# Fitting a minibinder to CbiX

How does a small protein cover a surface where oily side chains sit among charged ones? Burying hydrocarbon is generally favorable, but a charge stripped of water needs a new partner. That is the problem at this site on the cobalamin biosynthesis protein CbiX from Planctomycetota.

The target sequence, possibly a single domain: MESKSESPNDDRLFAAMCELNRFSPDSLVSLGYDPRTLGIVIVDHGSRRAESNELLLEVVAQFQRITGLPIVEPAHMELAEPSIAQAFAAAVAQGATAVVVFPYFLAPGRHWRSDIPRLAAAAAAQHPGVKSLVTAPLGLHPLMHAIMQDRILQCLAHAEHDRERCDVCRHDQDCHWSDSDEPLA

The starting binder, 65 residues with two helices joined by a loop: GEEELEEEIEELLDEMRGLFRKIMSRVRQSPPPYDDETENMLADFNRKANELHRLRKRLEAVKNQ

Predicted structure:
């Protein structure tokens, strides 16, 4: 018997969370990879603002906790440490025999097309015998539409009922709301 | 058999749907990092999704016999 439906977007998110590929001994082993020696390097652009760089550390920590993978390292393409080379070396030092570089970017621009592959290749050259791969970036995944809808609906609900502070964003100020139009009813 | 696996899958999906509702309620109330209970729920959902994948592979194998 089907459970009662949530919202249409919740049903979409649930279905996606059930259908998506996941790390497991079966999935990695069938592809020829050992979870104990697979290294993941999660890369953002890097920033002079510590707050932006610290967010990546939380992304990495959560990803590692949820997946149970033992070798997960943050990297910044520029402007902050660790660099891609440093993260790659840290993964290898932990026993990685394959390193996957995942660009935590929304757009597949020049960074994905050229900068990240070049920096990853330079890092890999320092570790002969270690396989490496640069994946597609985060922001082209079709689930982004469901995530966008969830956030838009949450913010619209806050605008209708509580226009002061939004806990979700950790802002110290009100939402950026224009008083030229009333919120939708 | 095939029917037994389908029943197991449906039961697991029902459990996962209940867990999903709890997770979404929590994550909509606060930004990350989430508290330990919420993180445990996310990890539990991940384990159940892996089991769902395993059961679906078994069902597909039975159907192809």
């Amino acid at each position: 018997m089907e459970s009662k439906s949530e919202s249409p977007n919740d049903d979409r998110l649930f279905a996606a969370m059930c259908e998506l590929n996941r790390f497991s001994p079966d999935s990695l082993v069938s592809l020829g990879y050992d979870p104990r020696t697979l290294g993941i390097v999660i890369v953002d652009h890097g920033s002079r603002r510590a707050e932006s760089n610290e967010l990546l550390l939380e992304v990495v920590a959560q990803f590692q906790r949820i997946t149970g993978l033992p070798i997960v390292e943050p990297a910044h393409m520029e402007l902050a440490e660790p660099s891609i080379a440093q993260a790659f070396a840290a993964a290898v030092a932990q026993g990685a025999t394959a390193v996957v570089v995942f660009p935590y970017f929304l757009a597949p621009g020049r960074h994905w097309r050229s900068d990240i592959p070049r920096l990853a290749a330079a890092a890999a050259a320092q570790h002969p015998g270690v396989k490496s791969l640069v994946t597609a970036p985060l922001g082209l995944h079709p689930l982004m539409h469901a995530i966008m809808q969830d956030r838009i609906l949450q913010c619209l609900a806050h605008a209708e009922h509580d226009r002061e502070r939004c806990d979700v964003c950790r802002h110290d100020q009100d939402c950026h709301w224009s008083d030229s139009d009333e919120p939708l009813a | 058999g095939e029917e037994e696996l389908e029943e197991e899958i449906e039961e697991l999906l029902d459990e996962m749907r209940g867990l999903f509702r709890k997770i979404m309620s929590r994550v909509r109330q606060s930004p990350p990092p989430y508290d330990d209970e919420t993180e445990n729920m996310l990890a539990d959902f991940n384990r159940k999704a892996n089991e769902l994948h395993r059961l679906r592979k078994r069902l597909e194998a039975v159907k192809n016999q």

All structures and binding outcomes here are computed, with nothing measured experimentally. Each round mutates the template, the best binder so far.

## Round 1: Met16Trp and Asn46Asp

What do a bigger ring and a new acid do? With Met16Trp and Asn46Asp, predicted affinity decreases sharply, and no reliable pose emerges. In the template, Met16 touches target Phe14, while Asn46 hydrogen-bonds to target Arg22 and the Ile66 backbone. Crowding or the loss of a hydrogen-bond donor could be responsible.

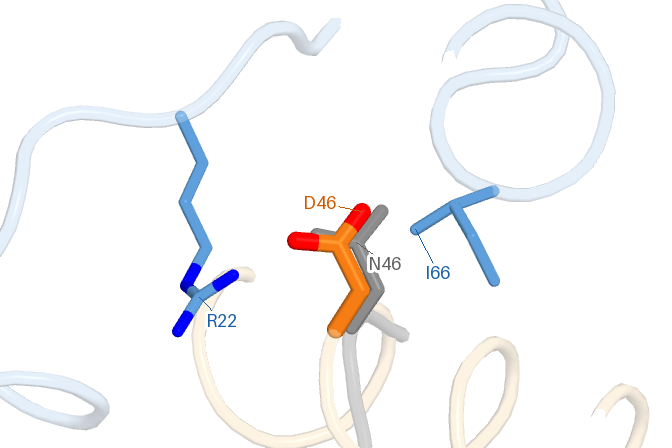
Asn46Asp overlaid on the template pose near target Arg22 and Ile66, with the old side chain gray, the new orange and target residues blue. Each close-up shows one of several predicted models, with close polar atoms joined by dashes; the discussion ignores those that don't recur across predictions.

## Round 2: Arg21Val and Glu39Lys

What if one charge goes and another flips? Arg21Val with Glu39Lys scores far below the template and cannot be placed confidently. Valine cannot reproduce Arg21's hydrogen bond to the target's Lys4 backbone, and lysine may repel target Arg65, Glu39's salt-bridge partner.

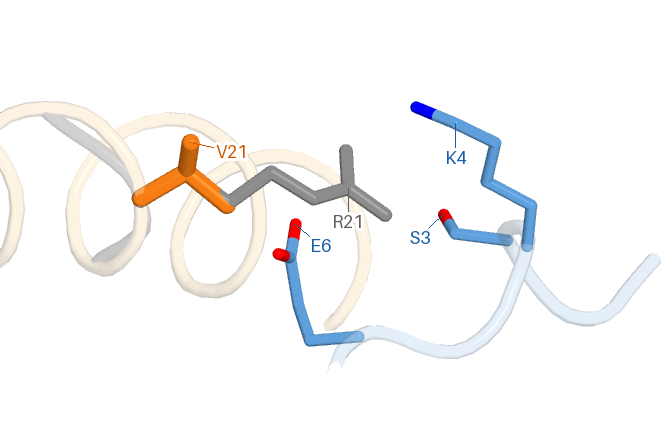
Arg21Val overlaid on the template pose near target Ser3, Lys4 and Glu6.

## Round 3: Pro32Ala and Ala43Lys

How do Pro32Ala in the loop and Ala43Lys in helix 2 fare? The modelled interface improves, and this becomes the template. Lys43 rests against target Ile66, which alanine only grazed, while position 32 loses its backbone hydrogen bond to target Arg170. Elsewhere, binder Met16 reaches target Cys18 and binder Arg17 pairs with target Asp11, though binder Asn46 and Asn50 give up contacts. Lysine's long hydrocarbon stem may help, but neither mutation is tested alone.

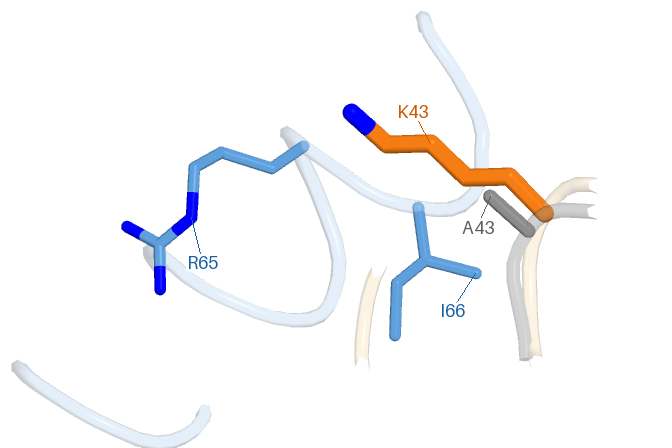
Ala43Lys beside target Arg65 and Ile66.

## Round 4: Arg28Thr and Glu39Gln

What happens when two charges turn neutral? Arg28Thr and Glu39Gln bring a predicted loss. Thr28 lacks arginine's salt bridges to target Asp10 and Asp150, and Gln39 touches target Arg65 without pairing charges. The binder shifts and its Asp36 picks up that arginine, apparently without making up the difference.

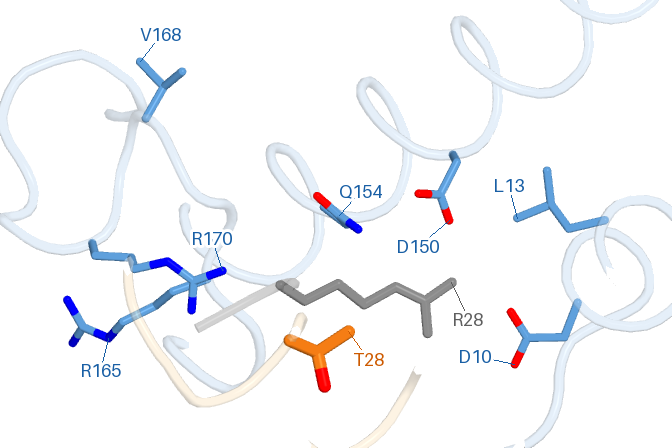
Arg28Thr with target residues including Asp10, Asp150 and Gln154.

## Round 5: Arg17Val and Ala49Phe

Suppose one side chain shrinks while another grows? Arg17Val with Ala49Phe is much less likely to bind, by the model, and its placement is uncertain. Valine cannot form Arg17's salt bridges to target Glu6 and Asp11, and phenylalanine may not fit where Ala49 meets target Arg22.

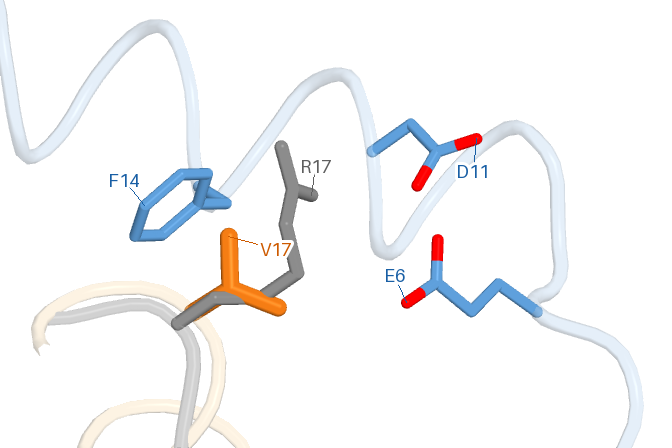
Arg17Val overlaid on the template pose near target Glu6, Asp11 and Phe14.

## Round 6: Leu13Trp and Glu39Asp

What comes of a broad ring and a shorter acid? Predicted affinity decreases with Leu13Trp and Glu39Asp. Trp13 covers target Phe14, Ala15 and Cys18, a patch leucine hardly reached, and Asp39 keeps the bridge to target Arg65. However, binder Met16 loses target Cys18 and binder Arg17 loses target Asp11, so the new packing may come at its neighbors' expense.

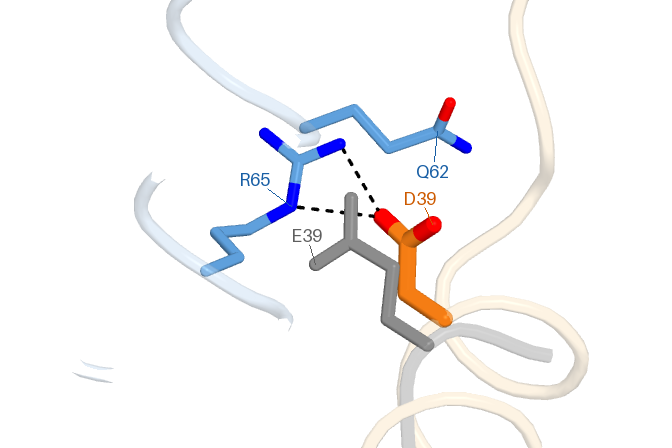
Glu39Asp beside target Gln62 and Arg65.

## Round 7: Phe20Arg and Leu42Met

How do two oily positions respond to Phe20Arg and Leu42Met? The modelled interface deteriorates badly, leaving no dependable pose. In the template, Phe20 lies against target Asp10, Leu13, Phe14 and Met17, and Leu42 against target Ile66. Burying arginine in Phe20's largely nonpolar setting is probably costly.

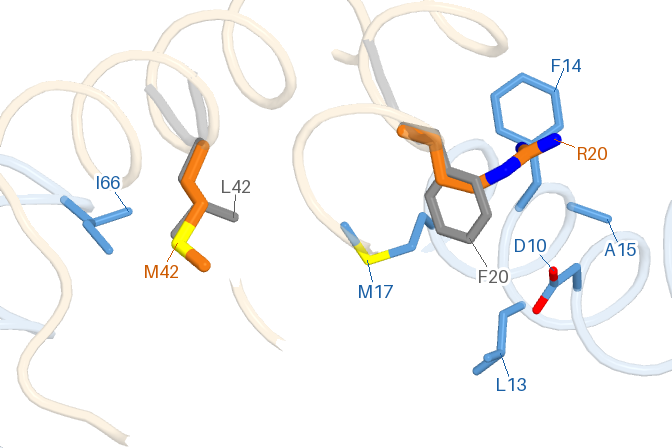
Phe20Arg and Leu42Met overlaid on the template pose near target Leu13, Phe14, Met17 and Ile66.

## Round 8: Phe20Leu and Pro31Asp

What if position 20 stays oily and the loop gains an acid? Phe20Leu and Pro31Asp give a large predicted loss, with the pose unresolved. Leucine may fill the ring's space poorly, or aspartate may be ill suited to replace proline against target Val168.

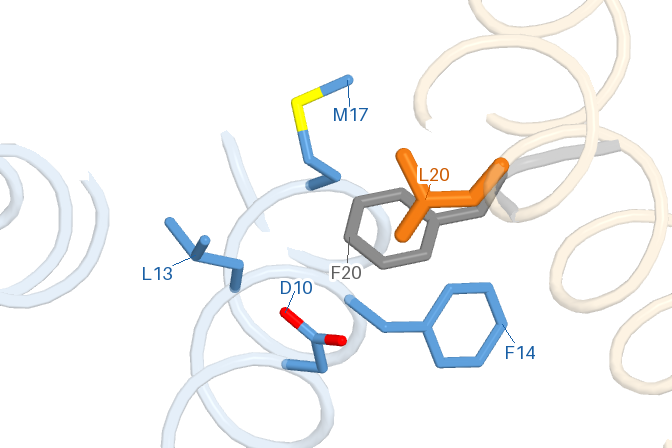
Phe20Leu overlaid on the template pose near target Asp10, Leu13, Phe14 and Met17.

## Round 9: Arg21Pro and Ala49Met

Where do Arg21Pro and Ala49Met leave the design? It scores far below the template, without a trustworthy pose. Proline removes the charge that pairs with target Glu6 and may distort helix 1. Methionine could crowd the spot beside target Arg22.

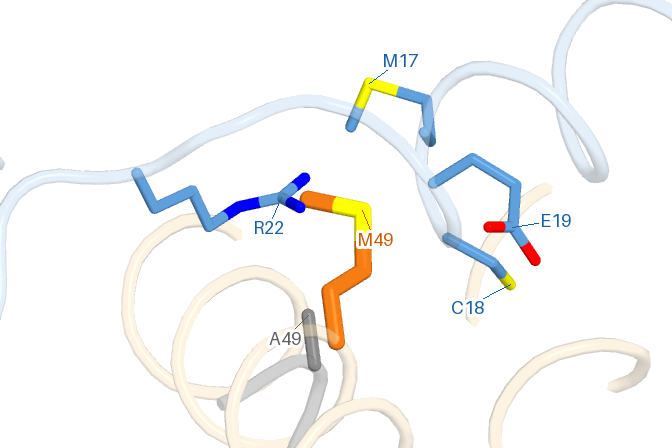
Ala49Met overlaid on the template pose near target Met17, Cys18, Glu19 and Arg22.

## Round 10: Arg17Pro and Lys43Gln

What follows from replacing two basic residues? With Arg17Pro and Lys43Gln, predicted affinity falls steeply and the binder's position is unclear. Proline cannot bridge to target Glu6 and Asp11 and tends to break helices. Glutamine offers target Ile66 less hydrocarbon than lysine, which may also matter.

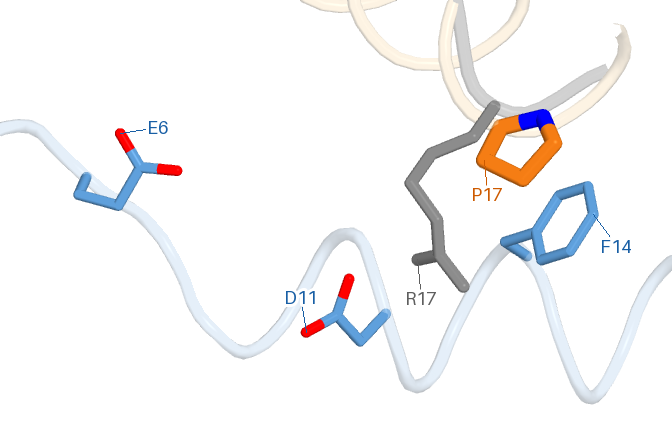
Arg17Pro near target Glu6, Asp11 and Phe14.

## Round 11: Lys43Val and Ala49Tyr

How does helix 2 take Lys43Val and Ala49Tyr? The model finds binding much less likely and settles on no arrangement. Valine may fall short of target Ile66, and tyrosine may collide with target Arg22. Every larger residue tried at binder position 49 accompanies a heavy predicted loss, though always alongside another mutation.

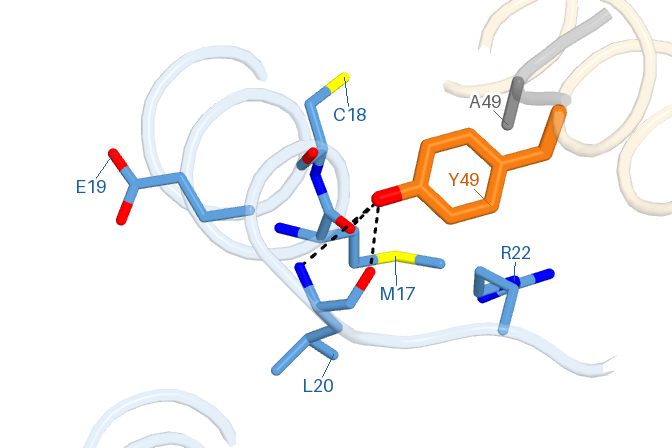
Ala49Tyr with target residues including Cys18, Glu19 and Arg22.

## Round 12: Asn46Leu and Arg56Glu

What about making an amide oily and a base acidic? Asn46Leu and Arg56Glu produce a large predicted loss and no credible pose. Leucine cannot keep Asn46's hydrogen bond to target Arg22, and Glu56 would probably repel target Glu19, formerly a salt-bridge partner.

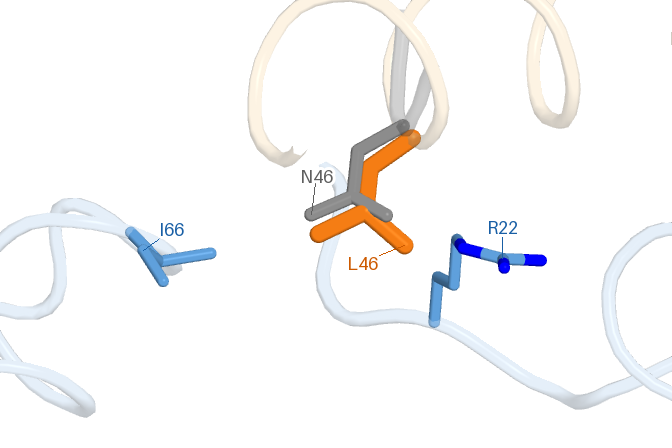
Asn46Leu overlaid on the template pose near target Arg22 and Ile66.

## Round 13: Glu39Met and Asn50His

What about making an acid oily and an amide aromatic? With Glu39Met and Asn50His, predicted affinity increases greatly, and both join the template. Met39 gives up the salt bridge but lies along target Gln62, Arg65 and Ile66. Binder Asp36 and Asn40 now supply that arginine's polar partners.

Where Asn50 touched target Ser24, His50 spans target Arg22, Phe23 and Ser24 and hydrogen-bonds to the Phe23 backbone. Broader packing at both positions plausibly explains the gain, though their shares cannot be separated.

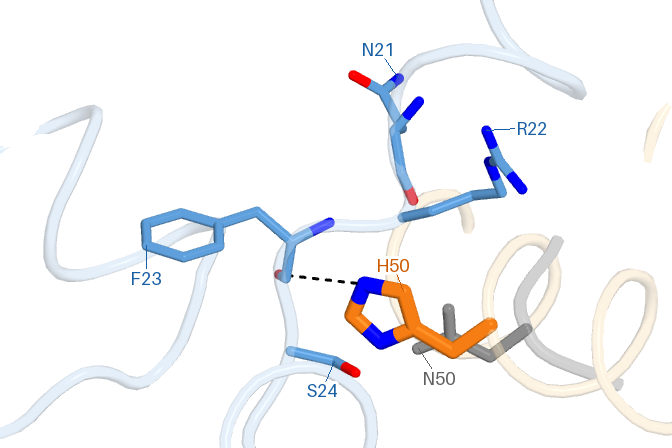
Asn50His beside target Asn21, Arg22, Phe23 and Ser24.

## Round 14: Arg21His and Arg56Lys

How do histidine and lysine compare with arginine? Arg21His with Arg56Lys scores far below the new template, its pose in doubt. The arginines paired with target Glu6 and Glu19, respectively. Histidine is mostly neutral and lysine slightly shorter, so both bridges may suffer.

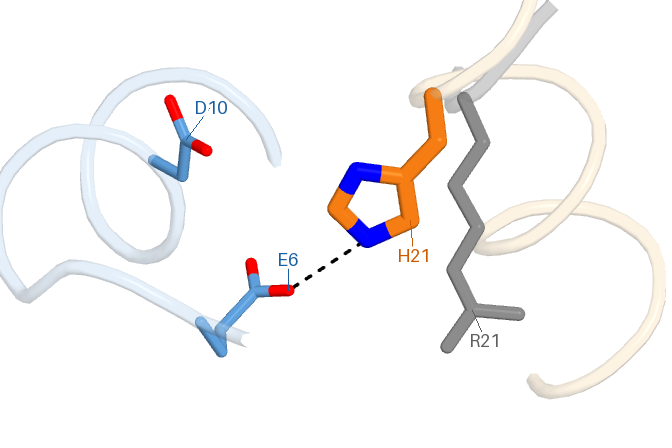
Arg21His near target Glu6 and Asp10.

## Round 15: Arg17Phe and Arg54Asn

What do Arg17Phe and Arg54Asn change? The modelled interface deteriorates severely, with no convincing placement. Asparagine cannot preserve Arg54's salt bridge to target Asp26. Arg17 here simply leans on target Phe14, so its contacts do not show why a ring would be unsuitable.

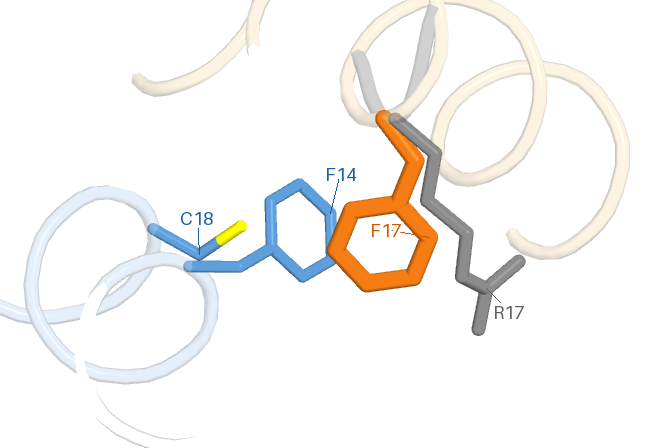
Arg17Phe overlaid on the template pose near target Phe14 and Cys18.

## What this target wants

The best design comes from round 13. It carries Pro32Ala, Glu39Met, Ala43Lys and Asn50His, and its predicted interface is confident and scores far above the start.

Its sequence: GEEELEEEIEELLDEMRGLFRKIMSRVRQSPAPYDDETMNMLKDFNRKAHELHRLRKRLEAVKNQ

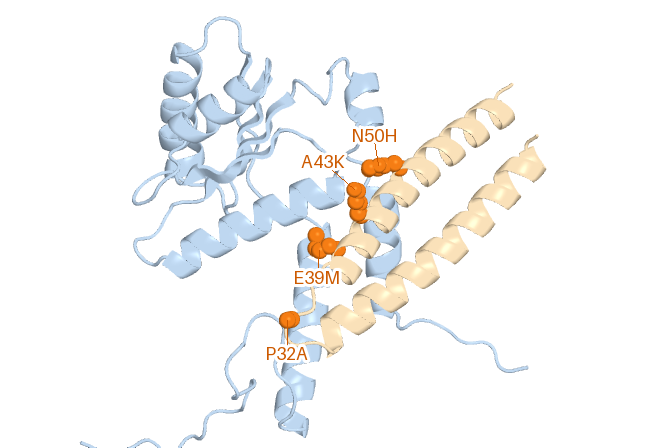
The final complex, with the target pale blue, the binder pale orange and side chains that differ from the start as orange spheres.

Because mutations came in pairs, lessons about single positions are inferences. The predictions favor an oily center, with binder Met16, Phe20 and Phe45 around target Phe14. They also favor long side chains at binder positions 39 and 43 against target Ile66, a hydrogen-bonding amide at 46, and histidine at 50 along the target's Arg22 to Ser24 loop.

Around that center, they favor complementary charges: binder Arg21 with target Glu6, Arg28 with target Asp10 and Asp150, Arg54 with target Asp26, Arg56 with target Glu19, and Asp36 with target Arg65. They argue against replacing those binder arginines, Arg17 or Phe20, adding bulk at position 49, or putting proline in helix 1.